The target is a protein-tyrosine-phosphatase, an enzyme that removes phosphate from phosphotyrosine, and the binder is a nanobody of 113 residues.

Target sequence: MTSAEAPGPYRVMTVCTGNICRSPMAELVLRDRFEAAGLGGRVVVDSTGISDEERGNPIDRRARSVLAEHGYVVDGTHRARQVRAGDLAARDLVLAMTSQHARALRRLDGAGPVRMYRSFDPAAPRVGPDEPEHVLDIADPWYGGQQDFEDCLAEVEAAADGIVDFVRARLDG

Starting design: DVQLVESGGGLVQPGGSLRLSCAASESLFYVFNMAWYRQGPGEQRELVAVILDDGSTKYADSVKGRFTISRDNAKNMVYLLMSNLRPEDTAVYYCNRNPNGPWGQGTQVTVSS

In silico complex, binder last:
Amino acid sequence: MTSAEAPGPYRVMTVCTGNICRSPMAELVLRDRFEAAGLGGRVVVDSTGISDEERGNPIDRRARSVLAEHGYVVDGTHRARQVRAGDLAARDLVLAMTSQHARALRRLDGAGPVRMYRSFDPAAPRVGPDEPEHVLDIADPWYGGQQDFEDCLAEVEAAADGIVDFVRARLDG
Amino acid sequence: DVQLVESGGGLVQPGGSLRLSCAASESLFYVFNMAWYRQGPGEQRELVAVILDDGSTKYADSVKGRFTISRDNAKNMVYLLMSNLRPEDTAVYYCNRNPNGPWGQGTQVTVSS
């Protein structure tokens, strides 16, 4: 009996509106945490935006600064990209930064594997199937200052271990 | 393309109130931040208030406590409730999604003693 070939990597995508602040910050944090967990060869992370308004643009300079100050490597390769229905079909987990992003993604592909990013934060409110998801929203730091980017990063980090645990359980099961 | 139509401006006495409205022609309106800007005579356009995609708000110090921004995602509307108006609030007011994108015609607010 020949063994089945190893399955391809587990694919995680984060999504915000413009793909220059929240979702690429989450992408880099998650990539770091999957590497630290020994899962870098089994999980790939990317990010997209609902809108094409920032297409081709790098991560916002302020987001890059906060990430670097907290020890994350920002290699300058990110280019903002608009999500397509095919992206949802090609992912095992899609993480919406807000309930409105989740709503837009579900309209694009109702069968897509869309979850609220902060649903994996053990300190965040628990949200039942019929309860409003907006309590899990991550605010857009774009109109803010340094503290707003710090707060965004903190919320992104607070859910990261829960996401790693969830994905590890899926890989082991 | 998005179109933004501001309305609700007018002439008001100091201490008065006005409610500005902005209609947006955007099918995914609810994922965008929306803002009100104003431009006084001979001045540069300045940010007045913003309402983020998560519903949280920020205000310029000059209007904090007097102005309230809100949105109705079902109707693609943004509002600015202006209270305790002062002569220095006189300006053309614009709603906007992206300051690098297109602007509407704006709506004139005039506060005169």

Nothing here was tested at the bench: the structures, and every statement about stronger or weaker binding, are computed. Residues are numbered sequentially along each chain, not by an antibody scheme.

In the starting design, all three CDRs were modelled against a surface built from several target loops and helices. In CDR1, Y30 lay against Q100, R103 and A104 of the target and hydrogen-bonded to R107. V31 sat against I50, Q100 and H101, and its backbone hydrogen-bonded to T17. F32 touched T17, S51 and E53, while N33 hydrogen-bonded to D140 and also met Y143. In CDR2, D53 formed a salt bridge with R22, although it lay close to the like-charged D140; D54 rested on D137 and A139, and K58 paired with D148. V50 and the framework residue L47 both touched Y143. CDR3 contributed a salt bridge from R97 to E53 and a contact between P99 and W142.

Each mutant below was built on the working design, meaning the best design up to that point, and was compared with it.

### N33S

This mutant carried one replacement in CDR1, N33S, and is expected to be a stronger binder than the starting design. S33 kept the hydrogen bond to the target's D140 and the contact with Y143, but no longer packed against D140. Serine is smaller than asparagine, so it may keep the useful polar link with less crowding. N33S was carried into the working design.

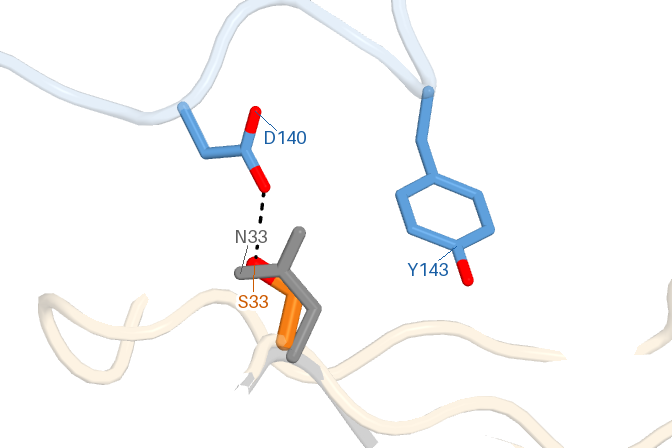
Close-up of N33S beside target residues D140 and Y143, with the old side chain in gray, the new one in orange and the target's residues in blue. Throughout, dashed lines are the polar contacts of just the one model drawn; only those that persist from model to model count as bonds in the text.

### Y30E + R97N + P99W

Y30E in CDR1 was joined by R97N and P99W in CDR3, and the mutant ranks lower than the working design by prediction. E30 formed salt bridges with the target's R103 and R107 and still touched Q100, but the contact with A104 was gone. N97 replaced the salt bridge to E53 with a hydrogen bond, and W99 stayed against W142. The new charge pairs evidently did not make up for whatever was lost, and the contacts do not show which replacement was responsible. The working design was unchanged.

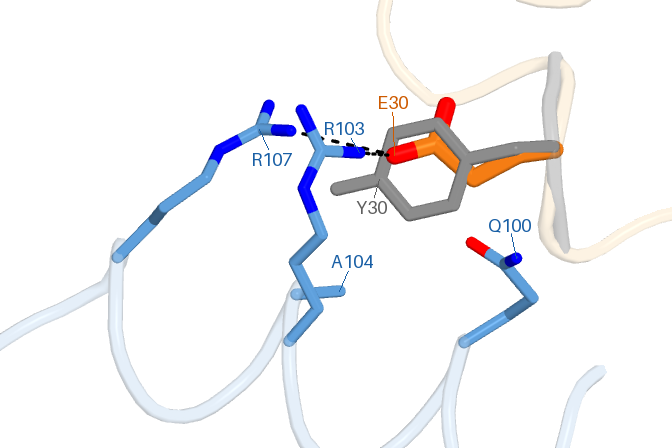
Close-up of Y30E near target residues Q100, R103, A104 and R107.

### Y30W + S33K + V50F + D54W

Two CDR1 replacements, Y30W and S33K, were combined with two in CDR2, V50F and D54W. Predicted binding is far weaker. In the working design these positions met separate parts of the site: Y30 the Q100 to R107 helix, S33 both D140 and Y143, V50 also Y143, and D54 the pair D137 and A139. The model could not place this mutant reliably, so there are no new contacts to compare. All four incoming side chains are larger than those they replaced, and the added bulk may not have fitted. The working design stood.

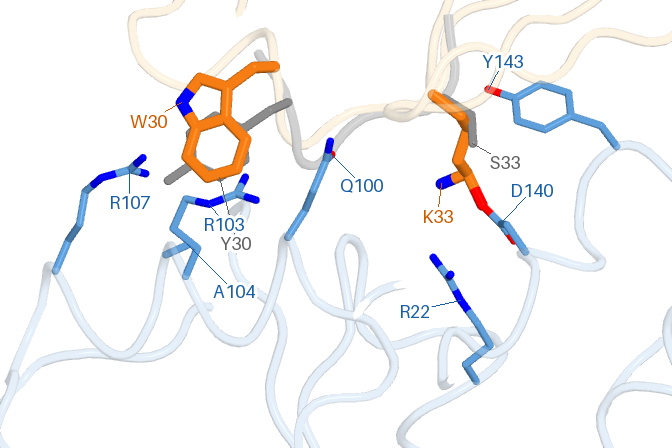
Close-up of Y30W and S33K near target residues R22, Q100, R103, A104, R107, D140 and Y143.

### Y30G + F32H + D53G + N98R

This mutant combined Y30G and F32H in CDR1, D53G in CDR2 and N98R in CDR3, and it is predicted to diminish binding greatly. Y30 had held Q100, R103, A104 and R107, F32 had touched T17 and S51, and D53 had paired with R22. N98 had rested on E53 and hydrogen-bonded to E54. Again the complex could not be modelled with any certainty. Glycine has no side chain, so neither the contacts of Y30 nor the charge of D53 could be replaced, which may explain part of the drop. The four effects cannot be separated, and none of these replacements was kept.

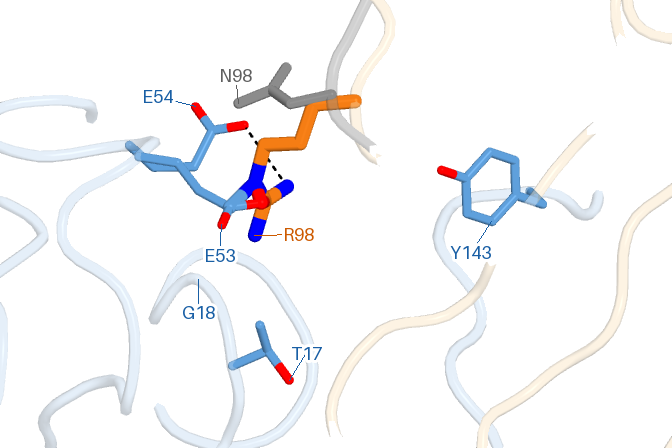
Close-up of N98R near target residues T17, G18, E53, E54 and Y143.

### S33A + L52Y + K58N + N98D

Here S33A in CDR1, L52Y and K58N in CDR2, and N98D in CDR3 were made together, and predicted affinity falls steeply. Before the change, S33 hydrogen-bonded to D140, L52 lay on Y143, K58 formed a salt bridge with D148 and touched Y143, and N98 engaged E53 and E54. No trustworthy arrangement of the mutant emerged. Charge offers a possible reason: K58N removed the positive partner of D148, while N98D brought a negative charge towards two glutamates. The working design did not change.

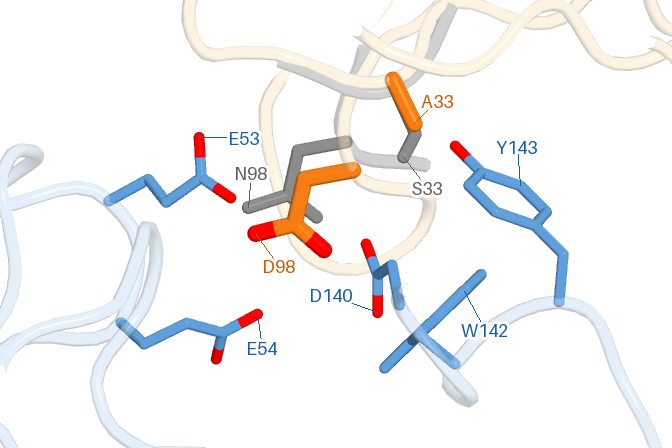
Close-up of N98D and S33A near target residues E53, E54, D140, W142 and Y143.

### L28Y + F32Y + D54N

L28Y and F32Y in CDR1 were paired with D54N in CDR2, and the mutant is predicted to boost binding. L28 had made only slight contact with I50 and A104, whereas Y28 settled against both and against R107. Y32 kept the contacts with T17 and S51, added one with E53 and gained a hydrogen bond to S51. N54 still touched D137 but not A139. One plausible contribution is electrostatic, since asparagine no longer sets a negative charge beside D137. The credit remains shared, and all three replacements joined the working design.

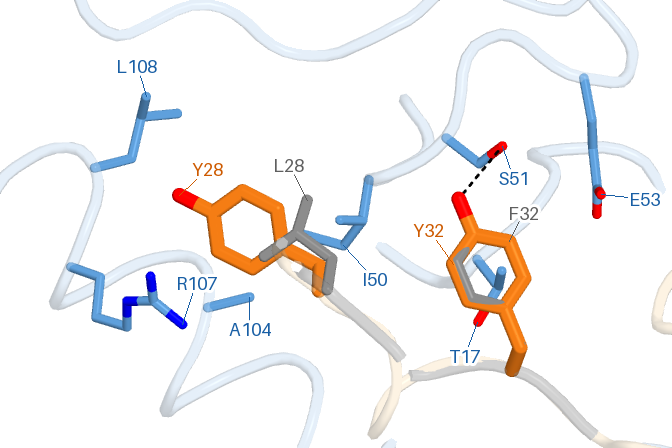
Close-up of F32Y and L28Y near target residues T17, I50, S51, E53, A104, R107 and L108.

### Y28L + S33N + N54T + G101F

This mutant brought together Y28L and S33N in CDR1, N54T in CDR2 and G101F in CDR3. It ranks lower than the working design in the predictions. L28 kept only slight contact with I50, A104 and R107. N33 and T54 preserved the contacts of their predecessors, and F101, like G101, found no lasting partner on the target. Elsewhere, Y37 gained a hydrogen bond to Y143, and D53 moved out of D140's close range. S33N reversed a replacement that had been favored on its own, which may have contributed. The working design was retained.

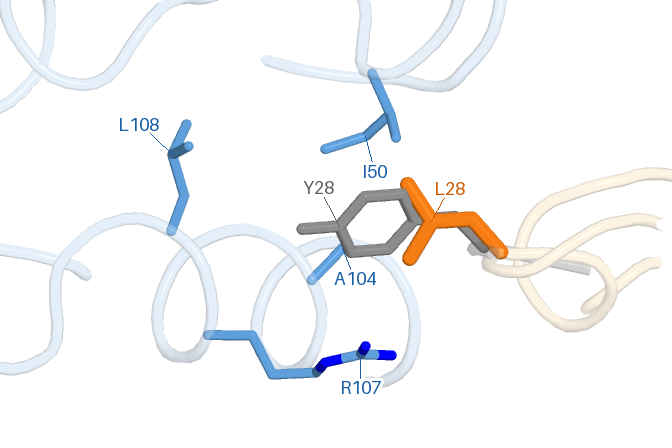
Close-up of Y28L near target residues I50, A104, R107 and L108.

### N98I

N98I, a lone replacement in CDR3, is expected to give a weaker binder. I98 still rested on the target's E53, but the hydrogen bond to E54 disappeared. Isoleucine's side chain cannot hydrogen-bond, so the loss of that polar link is the likely reason. With no other replacement present, the predicted effect belongs to position 98. The working design kept N98.

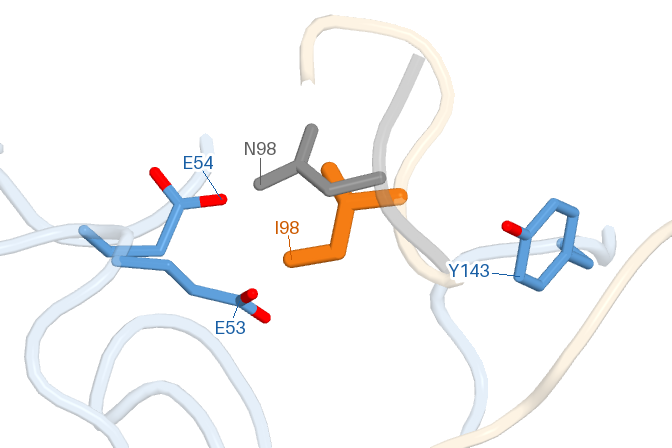
Close-up of N98I near target residues E53, E54 and Y143.

### S33T + L52V + D53G + R97Q

S33T in CDR1, L52V and D53G in CDR2, and R97Q in CDR3 were combined, and predicted binding is much weaker. T33 kept both the hydrogen bond to D140 and the contact with Y143. V52, however, lost its hold on Y143. G53 gave up the salt bridge with R22, along with the like-charge closeness to D140, and gained a backbone hydrogen bond to Q100. Q97 hydrogen-bonded to E53 in place of the salt bridge, and its backbone bond to Y143 was lost. Removing the negative charge opposite R22 is a reasonable suspect, though not an isolated one. The working design stayed as it was.

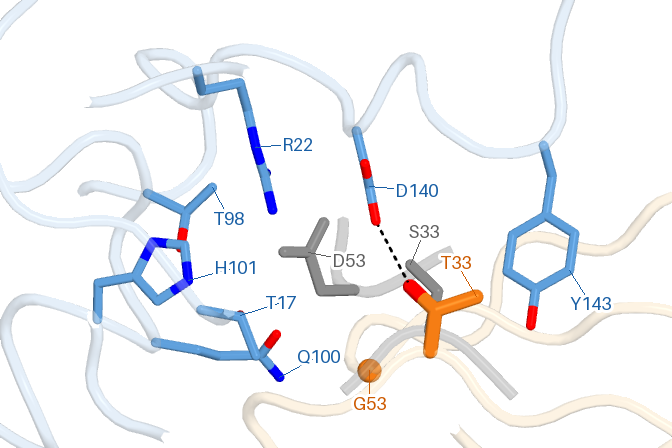
Close-up of D53G and S33T near target residues T17, R22, T98, Q100, H101, D140 and Y143.

### V31N + L52H + N54V + R97N

The replacements were V31N in CDR1, L52H and N54V in CDR2, and R97N in CDR3. This mutant ranks far lower by prediction. V31 had sat against I50, Q100 and H101, L52 against Y143, and N54 against D137, while R97 had paired with E53. The model settled on no dependable pose, leaving the fate of those contacts unknown. V31N and L52H put polar side chains where nonpolar ones had lain on the target, which may have cost favorable packing. None of the four was adopted.

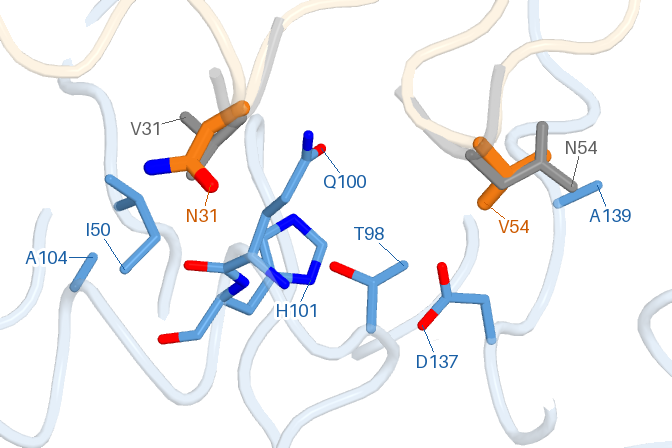
Close-up of V31N and N54V near target residues I50, T98, Q100, H101, A104, D137 and A139.

### Y28N + Y30T + Y32F + R97K

With Y28N, Y30T and Y32F in CDR1 and R97K in CDR3, predicted affinity is essentially level with that of the working design. N28 kept I50 and hydrogen-bonded to R107, but lost A104. T30 held only Q100, through both contact and a hydrogen bond. F32 kept its packing without the hydrogen bond to S51. K97 preserved the salt bridge with E53 but not the backbone bond to Y143. Polar N28 and charged K97 may have offset some of the losses, though the contacts cannot show the balance. The working design was not altered.

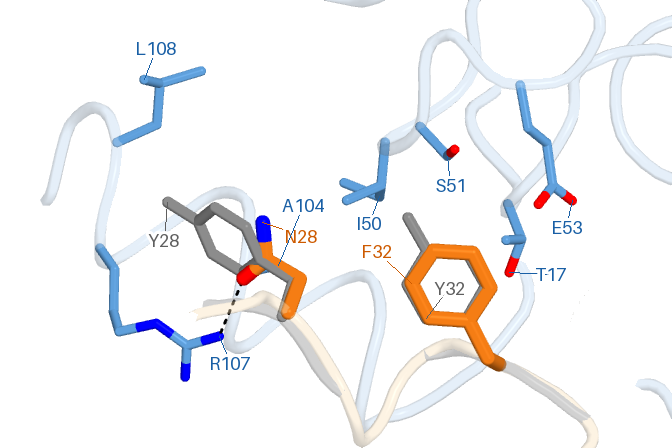
Close-up of Y32F and Y28N near target residues T17, I50, S51, E53, A104, R107 and L108.

### L52N + K58N + P99F

L52N and K58N in CDR2 were made with P99F in CDR3, and the mutant is predicted to diminish binding. N52 lost Y143 and only grazed D140, N58 made no lasting contact, and F99 remained on W142. Y37, N96 and the backbone of N98 all gained contacts with Y143, and D53 was no longer crowded by D140. Neutral N58 could not replace the salt bridge between K58 and D148, a likely part of the cost. The working design was left alone.

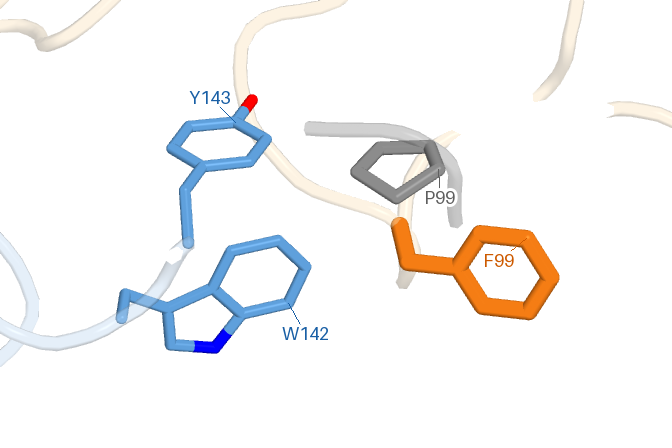
Close-up of P99F near target residues W142 and Y143.

### R97Y

R97Y, made alone in CDR3, leaves predicted binding about where it was. Y97 lost the salt bridge with the target's E53 but still packed against that residue, and its backbone kept the hydrogen bond to Y143. The positive charge therefore seems dispensable here, perhaps because the tyrosine ring offers enough contact in its place. R97 remained in the working design.

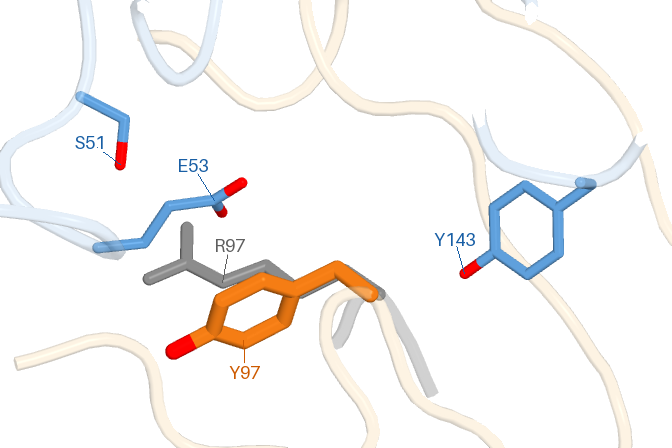
Close-up of R97Y near target residues S51, E53 and Y143.

### S27E + R97Y + N100D + G101K

S27E in CDR1 was combined with three CDR3 replacements, R97Y, N100D and G101K, and predicted binding is stronger. S27 had reached R107 through a backbone hydrogen bond; E27 instead packed on R107 and formed a salt bridge with it. Y97 again exchanged the salt bridge with E53 for packing. K101 touched E53 and its side chain hydrogen-bonded to that residue's backbone, while D100 had no lasting contact. Y32 lost its contact with E53. The opposite charges of E27 and R107 may account for some of the gain, but the group was not dissected. All four replacements entered the working design.

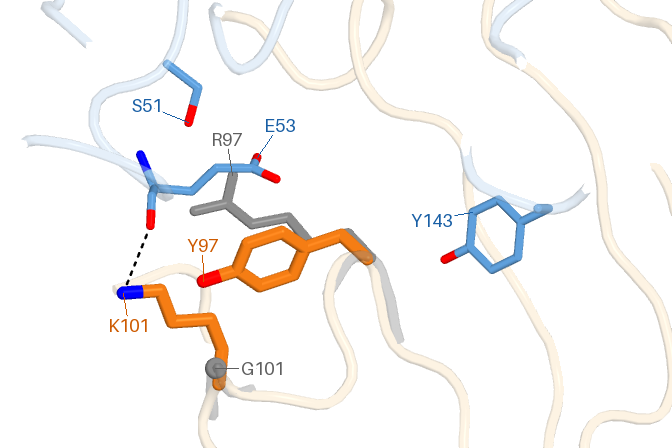
Close-up of R97Y and G101K near target residues S51, E53 and Y143.

### Y28I + Y30E + Y97I + P99I

Y28I and Y30E in CDR1 accompanied Y97I and P99I in CDR3, and the mutant is expected to be a weaker binder. I28 kept only I50. E30 held Q100 and a salt bridge with R107, while E27 lost its own. I97 retained just the backbone bond to Y143, and I99 moved from W142 to E53 and E54. V2 gained contact with E53, but D1 brought a like charge near it; L47 lost Y143, and N54 lost A139. Nonpolar I99 had little to offer two charged glutamates, one possible reason among several. The working design was unchanged.

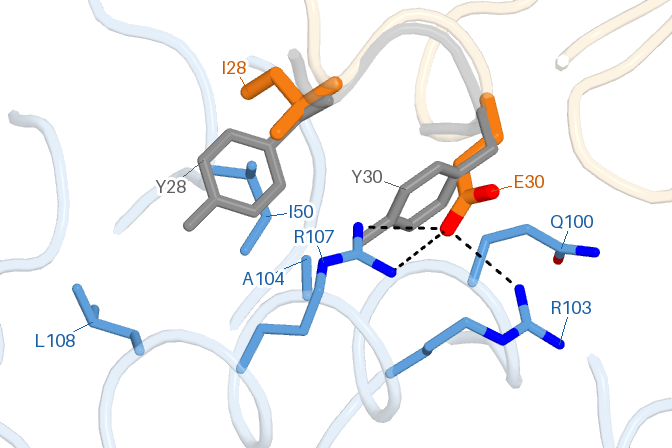
Close-up of Y30E and Y28I near target residues I50, Q100, R103, A104, R107 and L108.

### The final design

The overall best was the design carrying S27E, L28Y, F32Y, N33S, D54N, R97Y, N100D and G101K. It is predicted to bind far more strongly than the starting design.

Final sequence: DVQLVESGGGLVQPGGSLRLSCAASEEYFYVYSMAWYRQGPGEQRELVAVILDNGSTKYADSVKGRFTISRDNAKNMVYLLMSNLRPEDTAVYYCNYNPDKPWGQGTQVTVSS

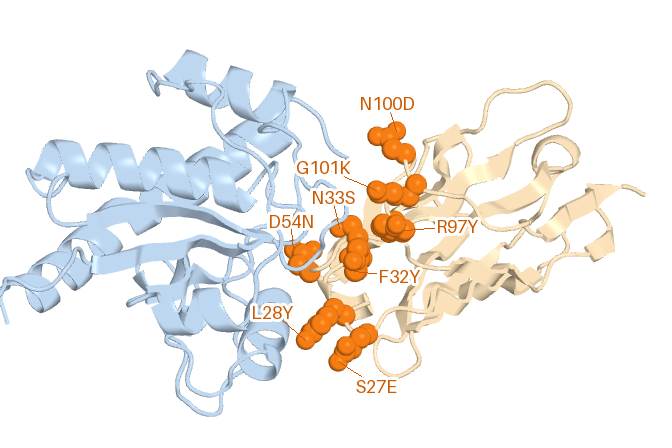
The whole final complex, with the target in pale blue, the binder in pale orange and the side chains that differ from the start as orange spheres.

### What this target wants from a binder

The predictions favor a binder that matches charges at the edges of the site and keeps close contact around Y143. Position 98 has the clearest evidence: asparagine suits E53 and E54, and isoleucine alone was unfavorable. Position 33 favors a small polar residue facing D140; serine alone improved on asparagine, and alanine, threonine and lysine appeared only in weaker groups.

Other lessons are less certain because replacements came together. It seems wise to keep D53 opposite R22 and K58 opposite D148, since every mutant lacking either was weaker. L52 and V31 look best left nonpolar, and P99 unchanged. E27 facing R107 and K101 facing E53 arrived in a favored group.

Some positions are more forgiving. At 97, tyrosine matched arginine when tested alone. Tyrosine at 28 and 32 came with a gain, yet a group that replaced both, and Y30 too, held level. At 30, glutamate, tryptophan and glycine appeared only in weaker groups. What the predictions advise against is bulk added at several positions at once, negative charge near E53 and E54, and the loss of an established charge pair.